Client: Which surface of the target, a DUF4926 domain-containing protein from Eubacteriales, does this nanobody cover?
Target: MYYKQVMLYAVRTPCGEDVIEGEFVGVRTKSGNEYYGILYDVGSEELKVVVVTDSDKEVSIKYSDIESLSPESKDF
Starting nanobody: QVQLVETGGGLVQAGGSLRLSCATSGFKVKYLNMGWYRQAPGKERELVASITLRGITDYADSVKGRFTISRDNAKNTISLEMNSLKPDDTAVYYCNILSRRYDYGDNWGQGTQVTVSS

Modelled complex:
């Protein structure tokens, strides 16, 4: 076994929790929409969530529109 | 439900090569970080290769330069090309989602046996 430094793309929530790409998230928007899916393509001003109900649906969400984002457990 | 099926193992002489394949269903490998693991009898399962959803690969030092992980998003598969095999590579090999959250459950397949004879 060997320990190694890795660099990962993540979003840091206001509560200080880091959520990395490929993890499941719940996102509530300020407009009242709710998304549950896989955190994907974390950018500087927005991120994407792949909605679990159909893995073909990607939703782009600007950070300014996020009311809350939290990591979720998912039994695949 | 998620299913992971490993194939391609077998008996090979030291210095030989094998290519392992991981067929997945219930999720798309495009959106997930994936890994190949191995477990020898009496030892803990260890991560030997990983590939992020962005295509960044990483390897345990014991296999670096000899193993290559790859992903085929169209076939929804992950592969491990193993070259210059050593007796110490003898193990059951498994693929799985690479996650910090242990509550992804034990989605482990049955694995595929790799046996390297001297």

Consultant: Numbering each chain sequentially, it covers the target's acidic E17, E21 and E23, a largely hydrophobic patch of F24, I38, Y40 and V50 beside E58, and both chain ends. Every structure and outcome here is computed, with no experiment to confirm it.

Client: In what direction, if any, would the binder's Y31->F in CDR1 move binding?

Consultant: Downward, by prediction. Y31 lies against the target's I38, Y40, V50 and E58 and hydrogen-bonds to E58. Phenylalanine lacks the hydroxyl, which may be the cost, but the variant has no reliable pose to inspect.

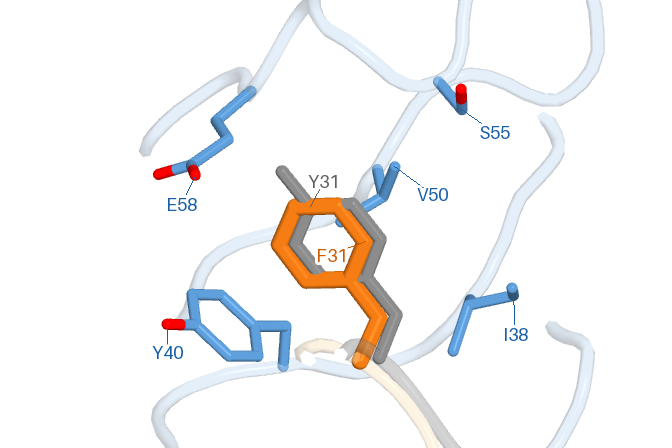
Y31->F near I38, Y40, V50 and E58, with the old side chain gray, the new orange and target residues blue. Throughout, dashed lines are the polar contacts of just the one model drawn; only those that persist from model to model count as bonds in the text.

Client: Is N33->F in CDR1 with N107->F in CDR3 favourable or unfavourable?

Consultant: Predicted unfavourable. N33 hydrogen-bonds to the backbone of target E21, which a phenyl ring cannot do, while N107 only grazes target F76. The pose becomes uncertain, and neither change can be blamed alone.

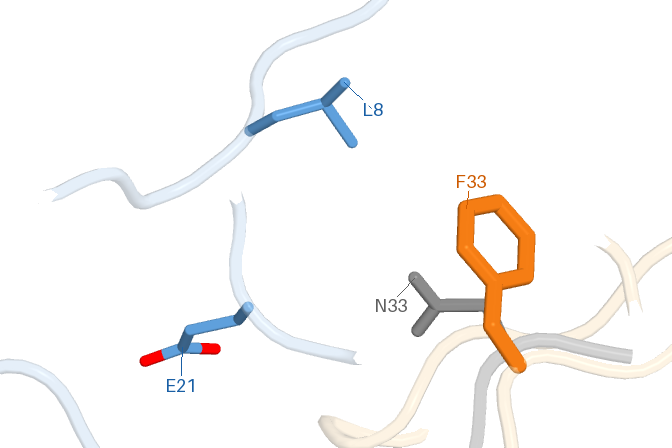
N33->F near the target's L8 and E21.

Client: Where does L53->Y in CDR2 land relative to the incumbent, the best design so far?

Consultant: Far below it in the prediction. L53 rests on the target's E21 and Y40. The larger ring may fit poorly in this design, though no dependable pose shows how.

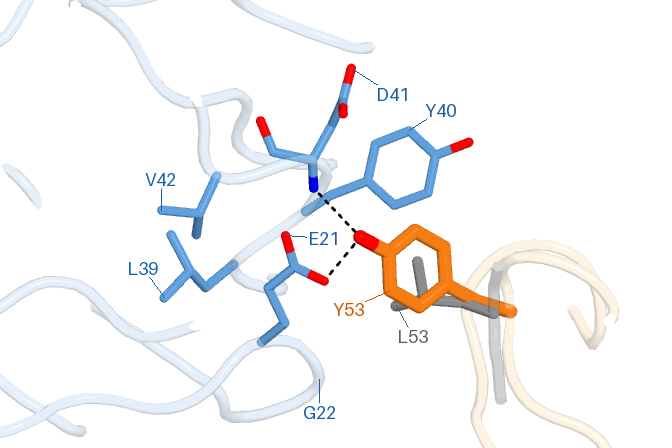
L53->Y near the target's E21, Y40 and D41.

Client: Which way would Y31->I move binding?

Consultant: Sharply downward, as modelled, with no trustworthy pose. Isoleucine stays hydrophobic but presumably lacks both the reach and the hydroxyl to engage target E58.

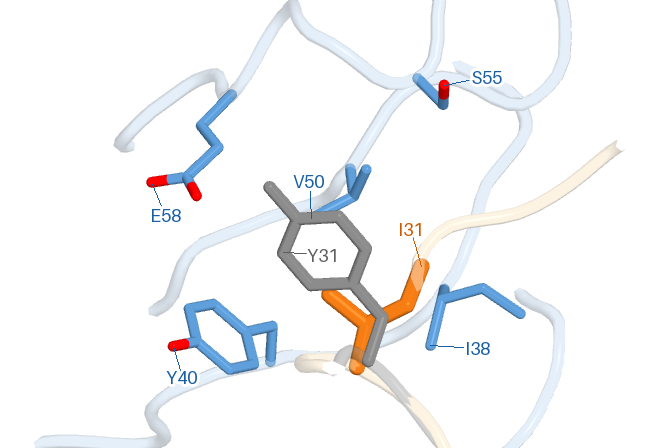
Y31->I near the target's I38, Y40, V50 and E58.

Client: Is F27->L in CDR1 with L53->N favourable?

Consultant: It looks neutral in the prediction. L27 settles against the target's F24 and V52, where F27 has no stable contact, and N53 trades packing for a hydrogen bond to E21. The binder's L32 and I97 lose I38 and F76, respectively, perhaps cancelling the gains.

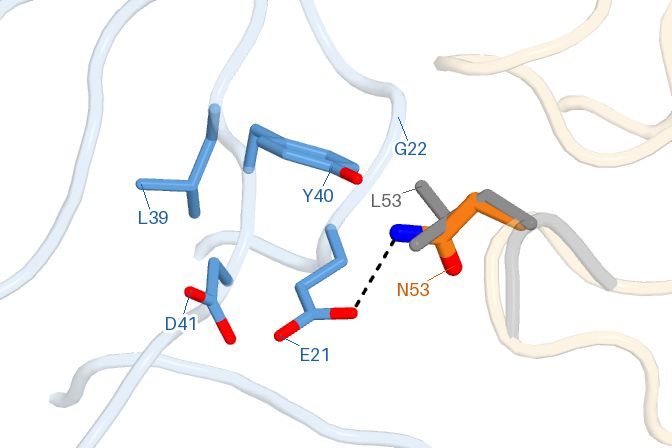
L53->N near the target's E21 and Y40.

Client: Where does D103->M in CDR3 land?

Consultant: On par, as computed, so the starting design remains the incumbent. D103 touches and hydrogen-bonds to target S73, whereas methionine merely brushes K74. That side-chain bond seems dispensable, or is offset by shifting contacts elsewhere.

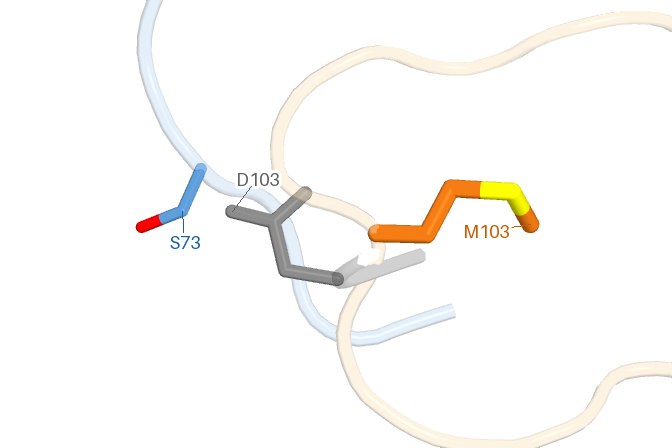
D103->M near the target's S73.

Client: How would G26->P in CDR1 move binding?

Consultant: Sharply upward, by prediction, making this the incumbent. Neither residue holds a stable target contact here, so the effect is probably indirect: proline restricts the backbone and may position the loop. Neighbouring F27 and K28 gain packing on the target's I38 and D56, though some contacts elsewhere go.

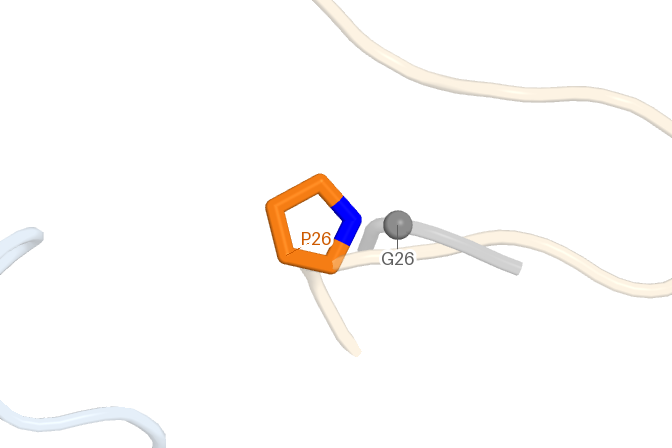
G26->P, with no target residue near enough to draw.

Client: With P26 in place, is Y31->F favourable or unfavourable?

Consultant: Strongly unfavourable, as modelled. The ring still meets the target's Y40, V50 and E58, but loses I38 and the hydrogen bond to E58. This suggests the hydroxyl helps seat it.

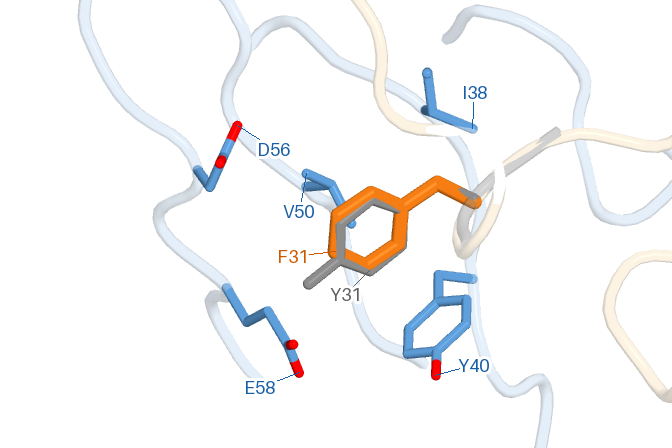
Y31->F near the target's I38, Y40, V50 and E58.

Client: Where does F27->M with R54->V in CDR2 land?

Consultant: Far below the incumbent in the prediction. F27 now packs against the target's F24, I38 and V52, while R54 forms salt bridges with E21 and D41. Valine cannot pair with those acids, a plausible cost, but the pose is unreliable and methionine may contribute.

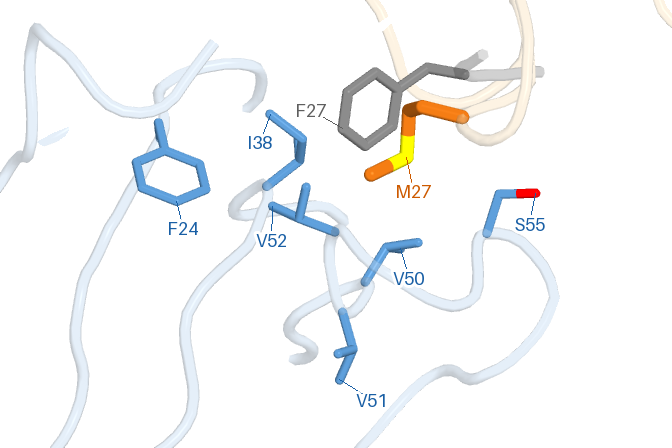
F27->M near the target's F24, I38 and V52.

Client: Would L53->Y with R101->Y in CDR3 move binding?

Consultant: It is predicted to stay put. Y53 adds target D41 to leucine's contacts. Y101 gives up salt bridges to E17 and E23, but lies against both and hydrogen-bonds to E17. The pose shifts, which may explain why Y53 is tolerated here.

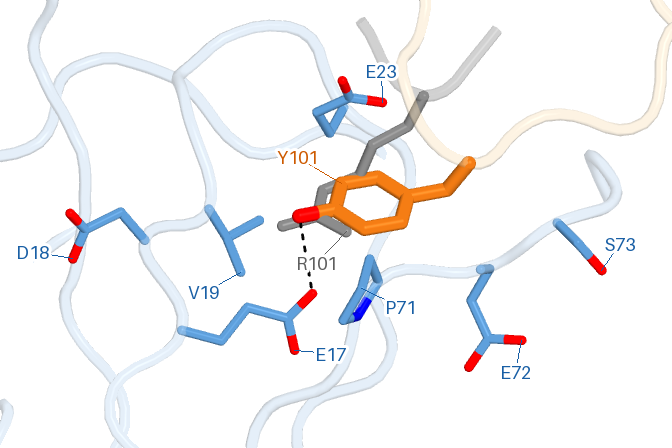
R101->Y near the target's E17, E23 and P71.

Client: Is F27->L with R101->Y favourable or unfavourable?

Consultant: Predicted favourable, and both changes enter the incumbent. L27 keeps the target's F24, I38 and V52 and adds F76. Y101 hydrogen-bonds to E17 and packs against E23 and P71, so this acidic patch apparently accepts a neutral polar ring. The credit cannot be divided.

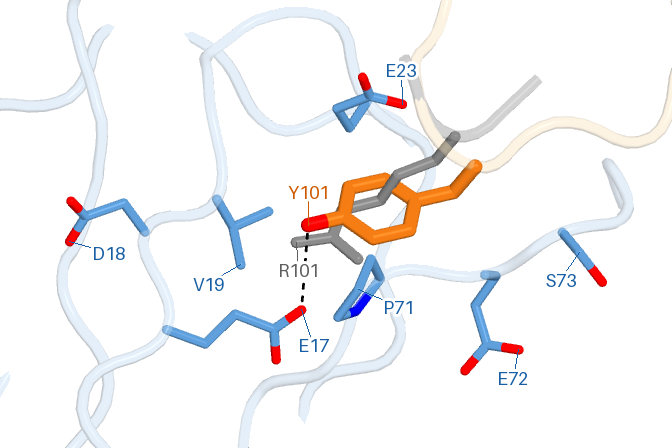
R101->Y near the target's E17, E23 and P71.

Client: Where does N33->Q with D103->S land?

Consultant: Far below, as computed. The longer Q33 touches target G22 but loses the bond to E21's backbone. S103 loses the packing and backbone hydrogen bond with S73, and Y101 releases E17. Either change could be responsible.

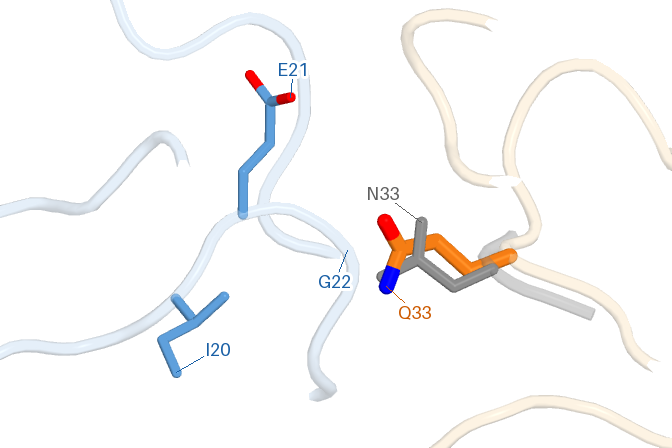
N33->Q near the target's I20, E21 and G22.

Client: In what direction would P26->K with L53->N move binding?

Consultant: Upward, by prediction, and both are carried forward. P26, by now resting on target F76, gives way to a lysine that only skims V52 and S55. N53 swaps packing on E21 and Y40 for a hydrogen bond to E21. An amide plausibly suits that acid, but its earlier pairing was neutral, so it cannot take sole credit.

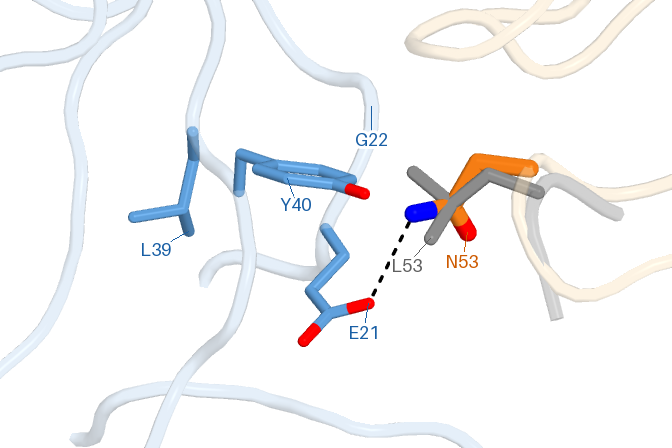
L53->N near the target's E21 and Y40.

Client: Is Y31->V with R100->L in CDR3 favourable?

Consultant: Strongly unfavourable, as modelled. V31 retains the target's I38, Y40 and V50 but no longer reaches E58. L100 keeps the backbone bond to E23 and adds I20, while Y101 loses E17. Earlier variants make position 31 the likelier cause.

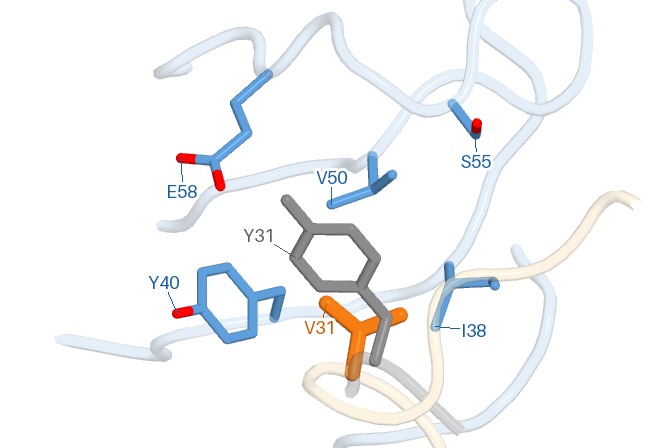
Y31->V near the target's I38, Y40, V50 and E58.

Client: Where does reverting with N53->L and Y101->R land?

Consultant: Far below in the prediction. The hydrogen bonds to the target's E21 and E17 go, and the pose shifts. R101 lies against E23 and P71 without regaining its salt bridges. The result supports N53 and Y101 as a pair.

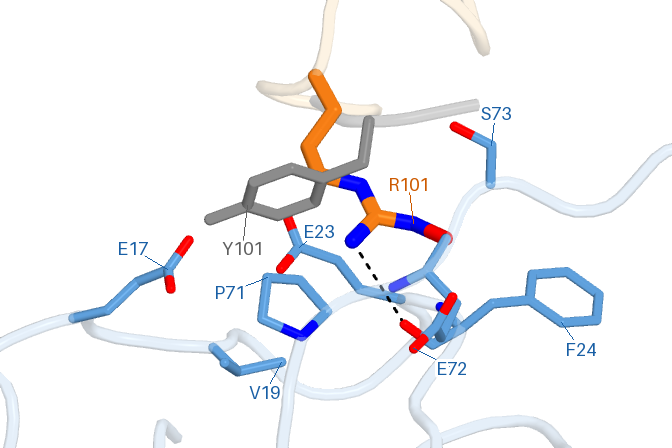
Y101->R near the target's E17, E23 and P71.

Client: How would L27->E with Y59->L in CDR2 move binding?

Consultant: Sharply downward, by prediction. L27 now rests on the target's F24 and D75; E27 keeps F24 and forms a salt bridge with K74. Position 59 loses only faint contact with M1 and Y2. Charge beside a hydrophobic patch may be costly, and Y101 also loses its bond to E17, but the cause is unresolved.

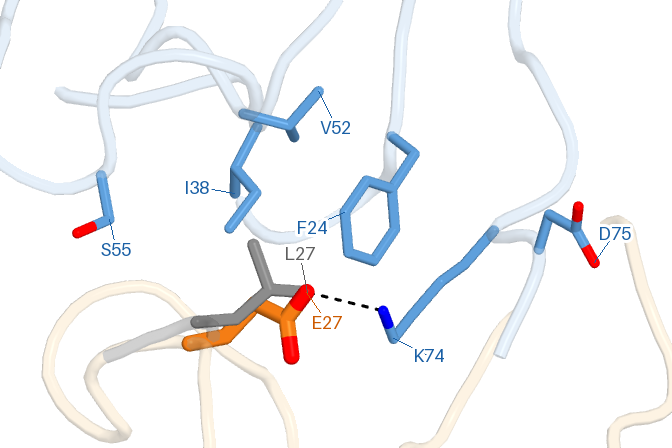
L27->E near the target's F24, K74 and D75.

Client: Is Y31->F with L32->F in CDR1 favourable or unfavourable?

Consultant: Predicted strongly unfavourable. F31 loses target E58. F32 keeps I38 and adds F76, but the pose shifts and the binder's L27 and I97 leave F24. Since Y31->F fares badly alone, F32's own effect is unclear.

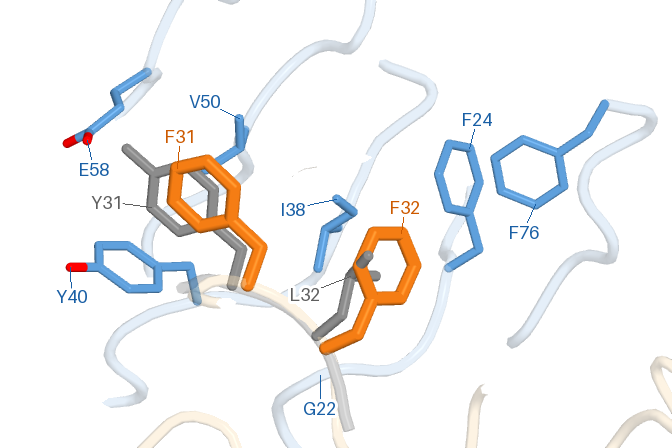
Y31->F and L32->F near the target's F24, I38, E58 and F76.

Client: Which design comes out best overall?

Consultant: The one carrying G26->K, F27->L, L53->N and R101->Y, with a confidently modelled interface and predicted binding far above the start.
Its sequence: QVQLVETGGGLVQAGGSLRLSCATSKLKVKYLNMGWYRQAPGKERELVASITNRGITDYADSVKGRFTISRDNAKNTISLEMNSLKPDDTAVYYCNILSRYYDYGDNWGQGTQVTVSS

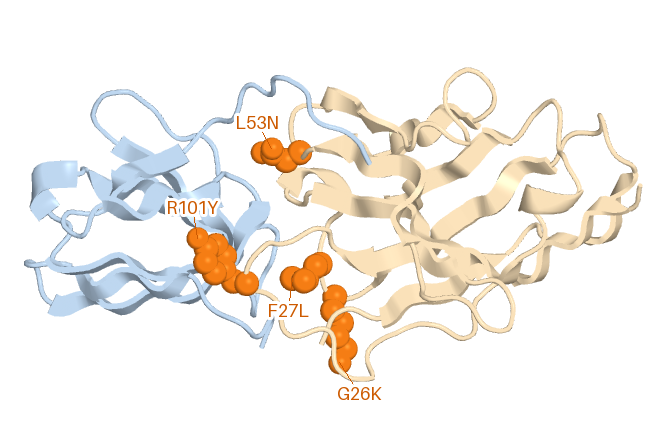
The final complex, target pale blue and binder pale orange, with side chains that differ from the start as orange spheres.

Client: What does this target want from a binder?

Consultant: The predictions most clearly favor tyrosine at binder position 31, its ring on the target's I38, Y40 and V50 and its hydroxyl at E58. They also favor neutral hydrogen-bond donors facing acids, N53 at E21 and Y101 at E17, with leucine at 27 against F24. Position 26 does better with proline or lysine than in the glycine designs, though contacts explain little of that.

With less certainty, since the evidence comes from paired changes, they favor keeping N33 at E21's backbone and R54 at its carboxylate, and avoiding an acid at 27. Above all, they count against trading Y31 for a purely hydrophobic side chain, or assuming that an extra salt bridge means a better design.